The target is a DUF1579 domain-containing protein from Alphaproteobacteria, possibly a single domain of it.

Target sequence: MKADLVEEHRWLQQLAGRWRVTFDPPGESEKQAHAAWEDKTRSLGGAWIVSEMTGTMPDGSAATNILTLGYDPARKRYVGSFASSVMTHLWVYEGMLDDTGKVLTLDCEGPDFANPGRTARYQDIITIKDGDSRNFSSRIRNADGTWKPVMSSDYKRIPAA

Starting minibinder: MSERLEKYRQLAIEQIKKYVPEVDVSDDTEDEDINELLFEYGAEVNSMYWHGVLIEFSYLIRQ

Predicted complex (target, then binder):
Amino acid sequence: MKADLVEEHRWLQQLAGRWRVTFDPPGESEKQAHAAWEDKTRSLGGAWIVSEMTGTMPDGSAATNILTLGYDPARKRYVGSFASSVMTHLWVYEGMLDDTGKVLTLDCEGPDFANPGRTARYQDIITIKDGDSRNFSSRIRNADGTWKPVMSSDYKRIPAA
Amino acid sequence: MSERLEKYRQLAIEQIKKYVPEVDVSDDTEDEDINELLFEYGAEVNSMYWHGVLIEFSYLIRQ
Repeated sequence: MKADLVEEHRWLQQLAGRWRVTFDPPGESEKQAHAAWEDKTRSLGGAWIVSEMTGTMPDGSAATNILTLGYDPARKRYVGSFASSVMTHLWVYEGMLDDTGKVLTLDCEGPDFANPGRTARYQDIITIKDGDSRNFSSRIRNADGTWKPVMSSDYKRIPAA
Repeated sequence: MSERLEKYRQLAIEQIKKYVPEVDVSDDTEDEDINELLFEYGAEVNSMYWHGVLIEFSYLIRQ
């Protein structure tokens, strides 16, 4: 009737809720001229979460992103996908939680934004700060095997109505 | 050059001028150089707007 849930499935459920997404540019004003983004993340049967993030692109058009995360006990890996209304590439995740239980690192591949026409390895990293705050950051792997940060965003929980 | 590409090109130049004023960019700057600047400074600026411009511009110049 229900899936056999393990601790890793339950760990994902803390991501559920409504979140205001803000960016933390060094030395940048907290006001970005072109919109704040909002996230609504729901549980799917306790086994998955499904995040729907909405906002506005620089040209004023609407954008929607869908993130799905779960855990495959047979593989002992977190799994998932990311799709955006502004891309045709499906990001496919495989990841692991660190020993602190606070940092989920999701490996994936996608377009190399520095070298159009090529693919690159990325890591999208979810860091739990507390029950009402978390971070989502991204880094790309350089040709020499080092990592370059791409972005970092802070999620602050919007209380339930 | 498509209208969407030109629009994002102008948005990219504006972002670079605003946040990295020490870098010399203009309408004469090559598209690949603009893309490289967007990528190079993206983590430091760390703005959703900037990343949206990078993503779209890099896609559009790839055609």

Every structure and outcome here reflects how a prediction sees the interface, and none is a lab measurement.

What happens with M to Q at position 48, in the binder's third helix? The variant ranks better and becomes the working design. Both side chains rest against the target's F23 and W37, so the contacts don't explain the gain. Glutamine offers a similar slender reach, with a polar tip.

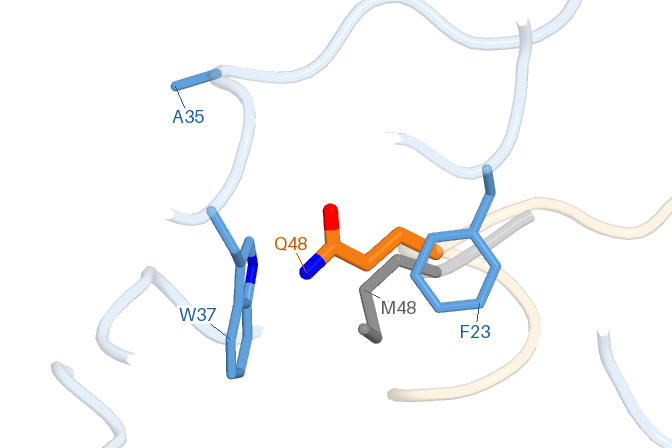
M to Q at position 48 beside the target's F23 and W37, with the old side chain gray, the new one orange and target residues blue. Only one of the repeated predictions is pictured each time, with dashes for its possible hydrogen bonds; the discussion ignores those that don't recur across predictions.

How about V to I at position 53 and R to D at position 62, in the same helix? This pair comes out ahead in the prediction, and both mutations stay. The binder's I53 meets the target's P58 as valine did, with one more carbon. D62 keeps arginine's contact with the target's P116 and adds a hydrogen bond to the backbone of G117, while the binder's L54 settles against the target's F113. Either mutation could be responsible.

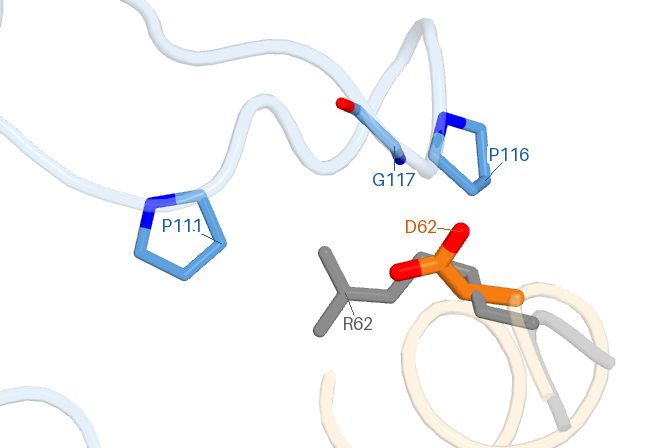
R to D at position 62, with the target's P111, P116 and G117.

What do Y to F at position 19 and A to N at position 43 do? The variant scores below the working design and is dropped. Either ring at 19, in the first helix, only grazes the target's E28. In the second helix, alanine touches the target's P149 and V150, whereas asparagine keeps only P149. A small nonpolar side chain may suit that surface better, though the two mutations aren't tested apart.

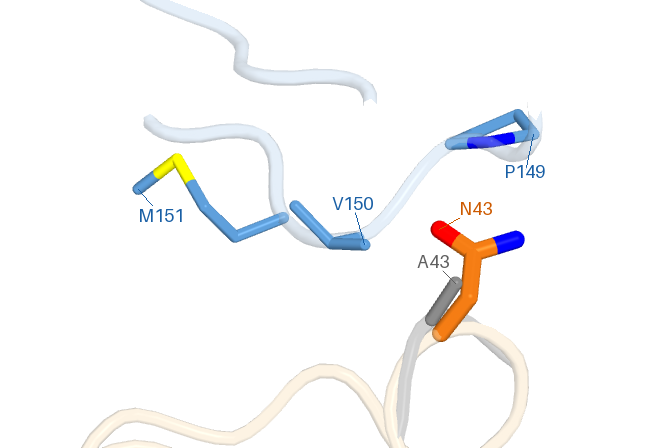
A to N at position 43, near the target's P149, V150 and M151.

What if E to Y at position 40 is combined with Q to R at position 48? The result ranks far worse. The binder adopts a different pose, with R48 leaving the target's F23 and W37 for W91, Y122 and M151 and a salt bridge to D124. Glutamate at 40 had brushed the target's K148, and tyrosine finds no lasting partner. A long, charged side chain may fit poorly at the original site of 48, and even an attractive new salt bridge doesn't rescue the variant.

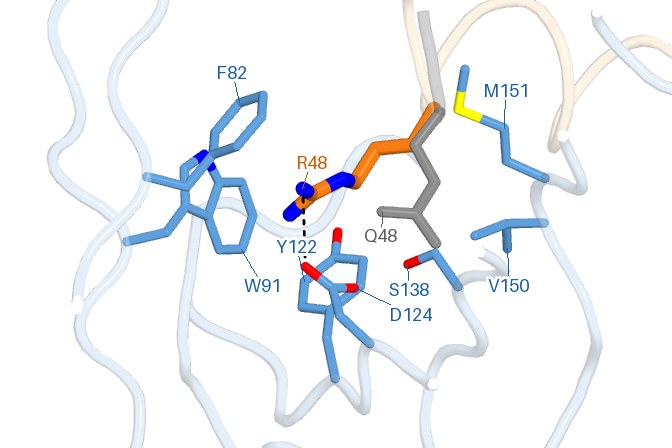
Q to R at position 48, with the earlier binder overlaid on the new pose and target residues including W91, Y122, D124 and M151.

How do I to K at position 61 and D to N at position 62 fare, near the binder's C-terminus? They are predicted to diminish binding sharply. Isoleucine lies against the target's P116, which lysine hardly reaches. N62 still touches that proline but loses the hydrogen bond to G117, and the binder's I55 parts from the target's M87. Weaker nonpolar cover of the proline is one plausible cause. The working design stands.

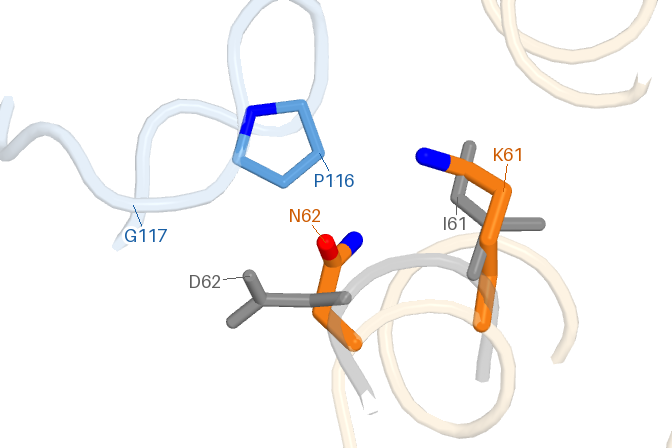
I to K at position 61 and D to N at position 62, beside the target's P116 and G117.

And R to K at position 4, with H to F at position 51? This variant scores above the working design and replaces it. In the first helix, K4 gives up arginine's salt bridge to the target's D59. In the third, F51 keeps histidine's contacts with the target's F23 and M151 and adds V150. A fully nonpolar ring suits those three hydrophobic residues, making it the likelier source of the gain.

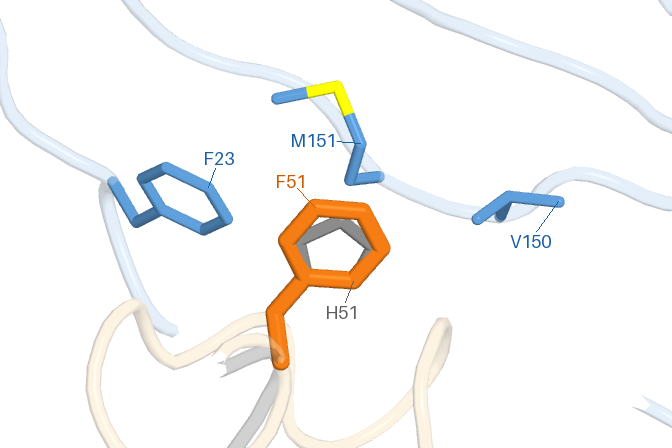
H to F at position 51, among the target's F23, V150 and M151.

Does K to R at position 4, alongside K to S at position 18, make a difference? The variant ranks about level, so neither is adopted. R4 regains the salt bridge to the target's D59, while S18 loses lysine's faint contact with the target's Q32. Unless the two effects cancel, that salt bridge counts for little.

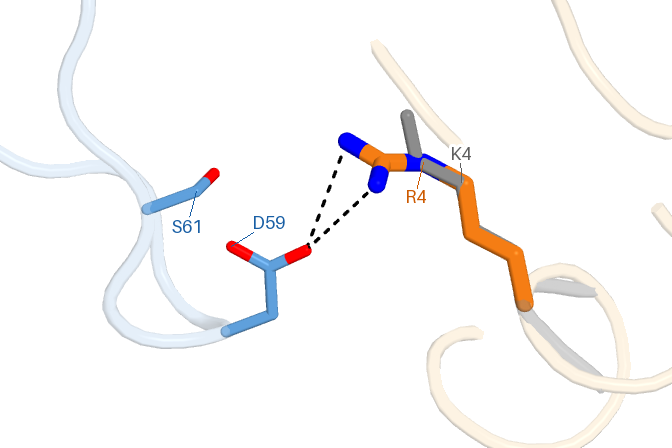
K to R at position 4, near the target's D59 and S61.

What about going back, Q to M at position 48? The prediction is essentially a tie, and glutamine stays. Methionine again lies against the target's F23 and W37. Glutamine's earlier advantage evidently depends on the surrounding design, and here either flexible, uncharged side chain serves.

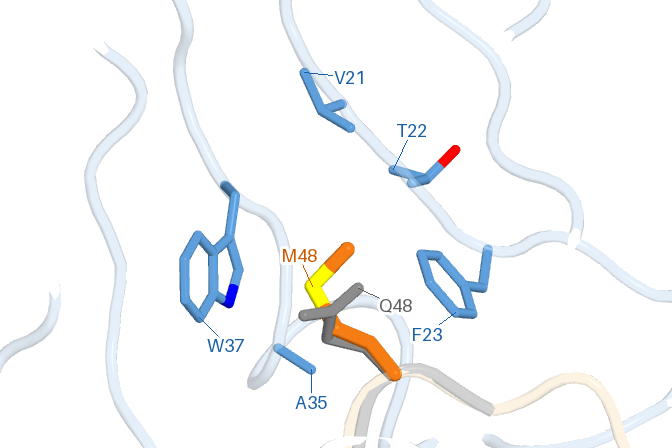
Q to M at position 48, with target residues including F23, A35 and W37.

Where do F to N at position 39 and Y to E at position 49 lead? The variant ranks better, and both join the working design. Phenylalanine at 39, in the second helix, contacts the target's A114, I140 and K148. Asparagine instead sits against F113 and A114 and hydrogen-bonds to the backbone of A114, while its own backbone bonds to K148. A small amide plausibly suits the exposed backbone of this loop.

The binder's S58 also gains a hydrogen bond to the backbone of the target's F113, although D62 loses its bond to G117. E49 touches the target's P58 as tyrosine did, and its share of the gain is unknown.

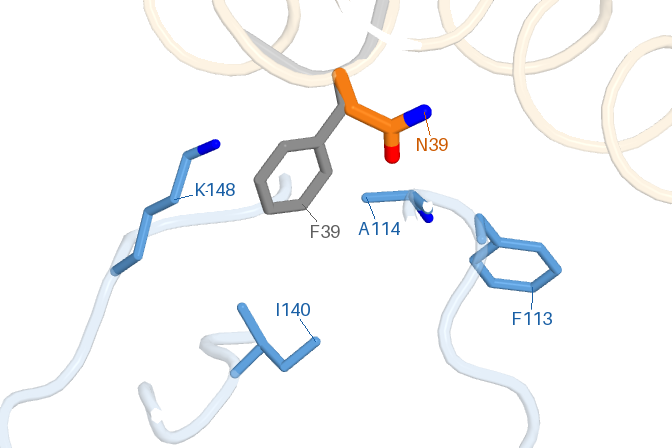
F to N at position 39, with the target's F113, A114, I140 and K148.

What comes of K to N at position 7 and E to D at position 56? The variant falls far behind, and the prediction can't place the binder reliably. In the working design, K7 lies against the target's D59 and E56 against its M57. Both replacements are shorter and may fall short of those partners, but there is no dependable structure to check.

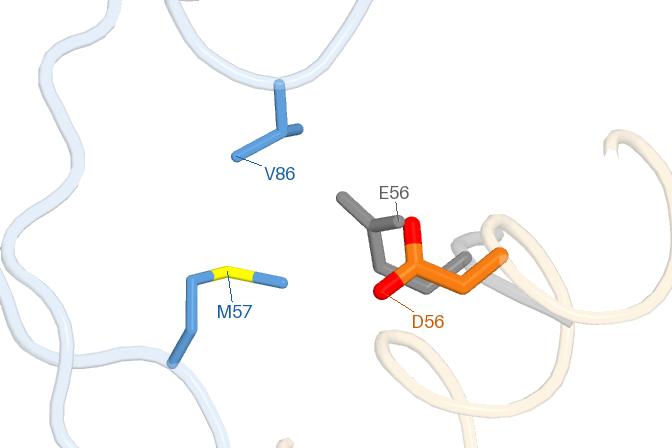
E to D at position 56, with the target's M57 and V86.

How does N to F at position 39 do with D to Q at position 62? It ranks worse and is set aside. F39 spreads over the target's F113, A114, I140 and K148, but can't make asparagine's side-chain hydrogen bond. The binder's S58 loses its bond to the target's F113, and I55 loses touch with M87. Q62 meets the target's P116 just as aspartate did. This points toward asparagine at 39 without isolating it.

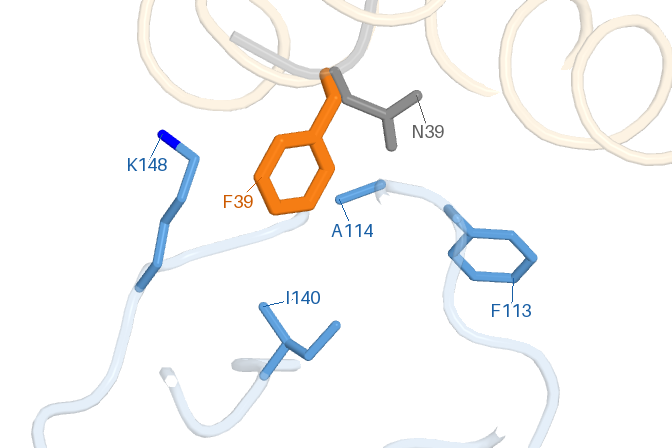
N to F at position 39, beside the target's F113, A114, I140 and K148.

What is the effect of L to I at position 11 and N to Y at position 35? The variant scores far below the working design, with no trustworthy binding arrangement. L11 had rested on the target's P58, and N35 had hydrogen-bonded to the backbone of the target's F113. Isoleucine branches closer to the helix and tyrosine is much bulkier than asparagine, so either could spoil a close fit.

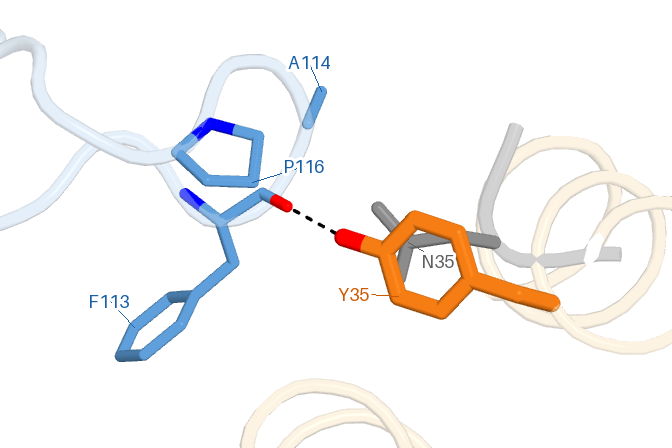
N to Y at position 35, with the target's F113, A114 and P116.

Do K to A at position 7 and E to K at position 40 matter? The ranking hardly moves, and the working design is unchanged. A7 loses the contact with the target's D59, and K40 skims the target's K148 as glutamate did, despite the reversed charge. Lysine at 7 seems dispensable, which casts suspicion on aspartate at 56 in the earlier pairing with asparagine at 7.

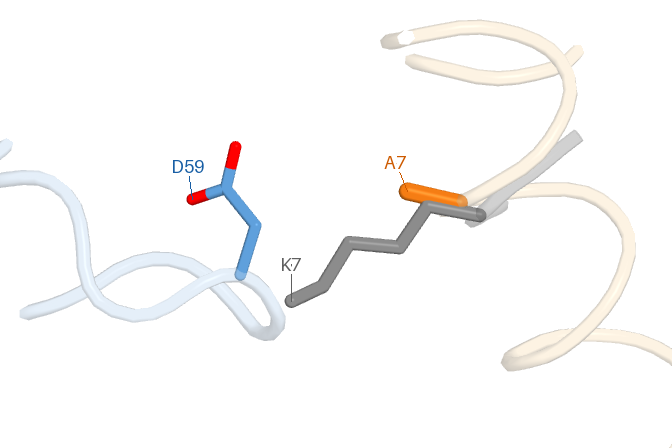
K to A at position 7, next to the target's D59.

What about L to F at position 11 and L to E at position 54? Together they are predicted to diminish binding greatly. F11 touches the target's D59 as well as P58, while the binder's K7 loses D59. E54 abandons leucine's contact with the target's F113. A carboxylate is a poor partner for that aromatic ring, though crowding at 11 may also contribute.

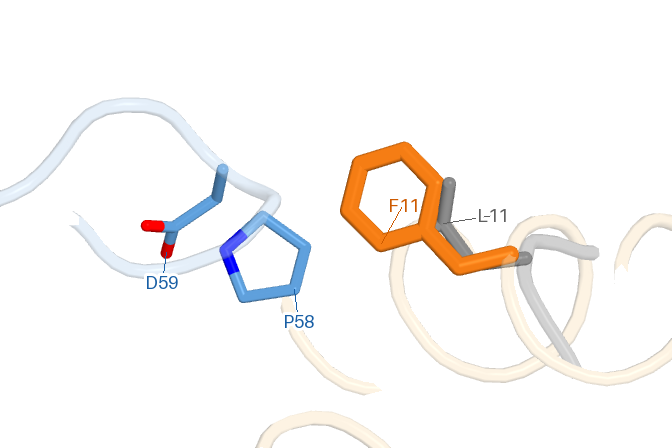
L to F at position 11, beside the target's P58 and D59.

Is there room for G to L at position 42, in the second helix? This single mutation ranks far worse. Glycine only just touches the target's V150. Leucine presses against it, and the binder's neighboring A43 loses its own contact with that valine. The binder's N39 gains a hydrogen bond to the target's F113 backbone, but the added bulk probably wedges the helix out of its close fit.

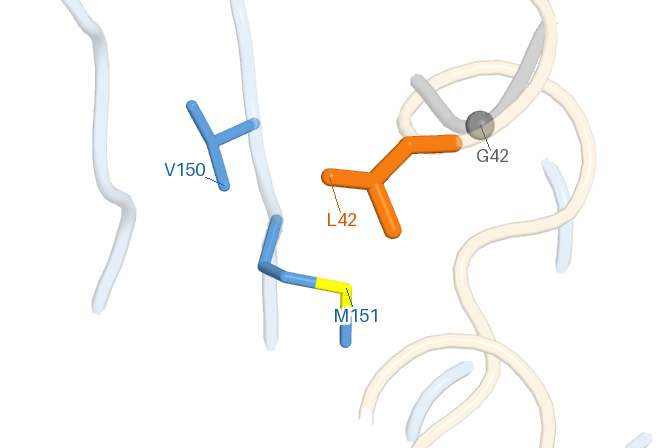
G to L at position 42, with the target's V150 and M151.

How does Q to F at position 48 perform on its own? It comes out far behind in the prediction. The binder shifts, and F48 makes no consistent contact with the target, where glutamine had met F23 and W37. Those aromatic neighbors might seem to invite another ring, but the space apparently favors something slimmer and more flexible.

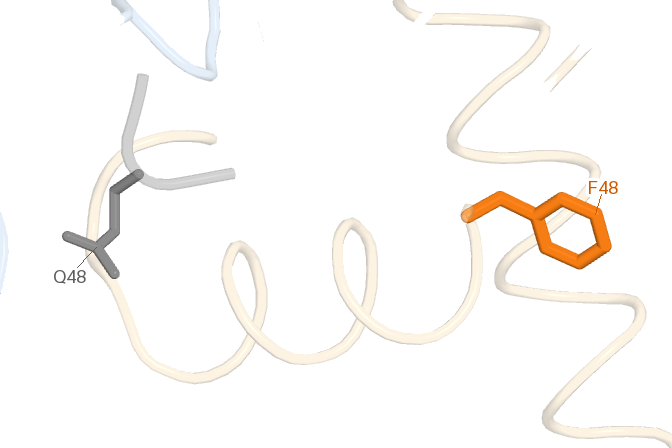
Q to F at position 48, with the earlier binder overlaid on the new pose and no target residue near enough to draw.

What happens with N to M at position 39 and Q to L at position 48? The variant scores below the working design and isn't kept. L48 preserves the contacts with the target's F23 and W37. M39 touches the target's A114 and I140 but lacks asparagine's hydrogen bonds, and the binder's S58 again loses its bond to the target's F113. That echoes phenylalanine at 39, though leucine may share the cost.

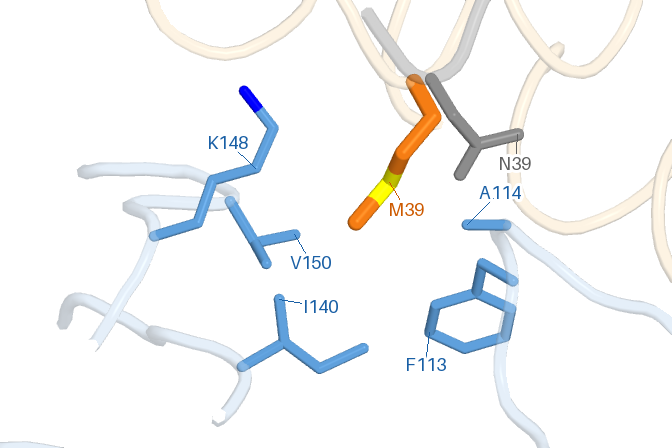
N to M at position 39, with target residues including F113, A114, I140 and K148.

The best design overall carries K4, N39, Q48, E49, F51, I53 and D62. It ranks far better than the start, and its interface is predicted with confidence.

Final sequence: MSEKLEKYRQLAIEQIKKYVPEVDVSDDTEDEDINELLNEYGAEVNSQEWFGILIEFSYLIDQ

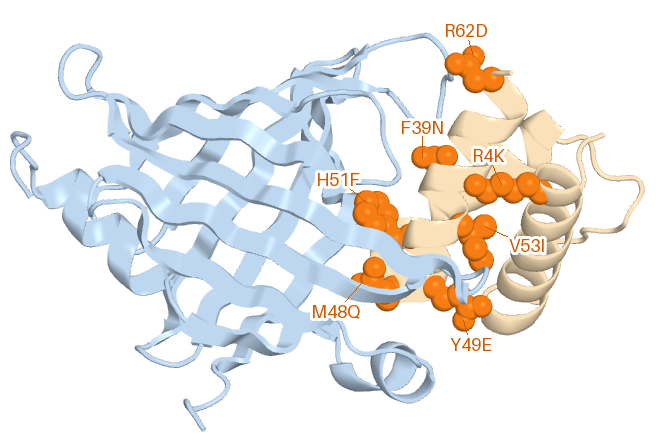
The whole final complex, with the target pale blue, the binder pale orange and side chains that differ from the start as orange spheres.

For the target's loop around F113, the predictions favor a mix of small polar and nonpolar side chains. The binder's N35, N39 and S58 hydrogen-bond to the loop's backbone, while L54, I55 and Y59 cover the F113 ring and I61 and D62 meet P116.

Along the target's strands, they favor a nonpolar ring at binder position 51 against F23, V150 and M151, and slender, uncharged glutamine or methionine at 48 against F23 and W37. Glycine at 42 and alanine at 43 appear to let the second helix lie close. The target's P58 is covered by the binder's Y8, L11, E49 and I53, with E56 against the neighboring M57. Charges at binder positions 4, 7 and 40 seem to matter little.

The clearest things to avoid are leucine at 42 and phenylalanine at 48, each costly in the prediction on its own. Paired mutations also argue, less firmly, against arginine at 48, large side chains at 35 or 39, charges at 54 or 61, a shorter side chain at 56 and replacing leucine at 11.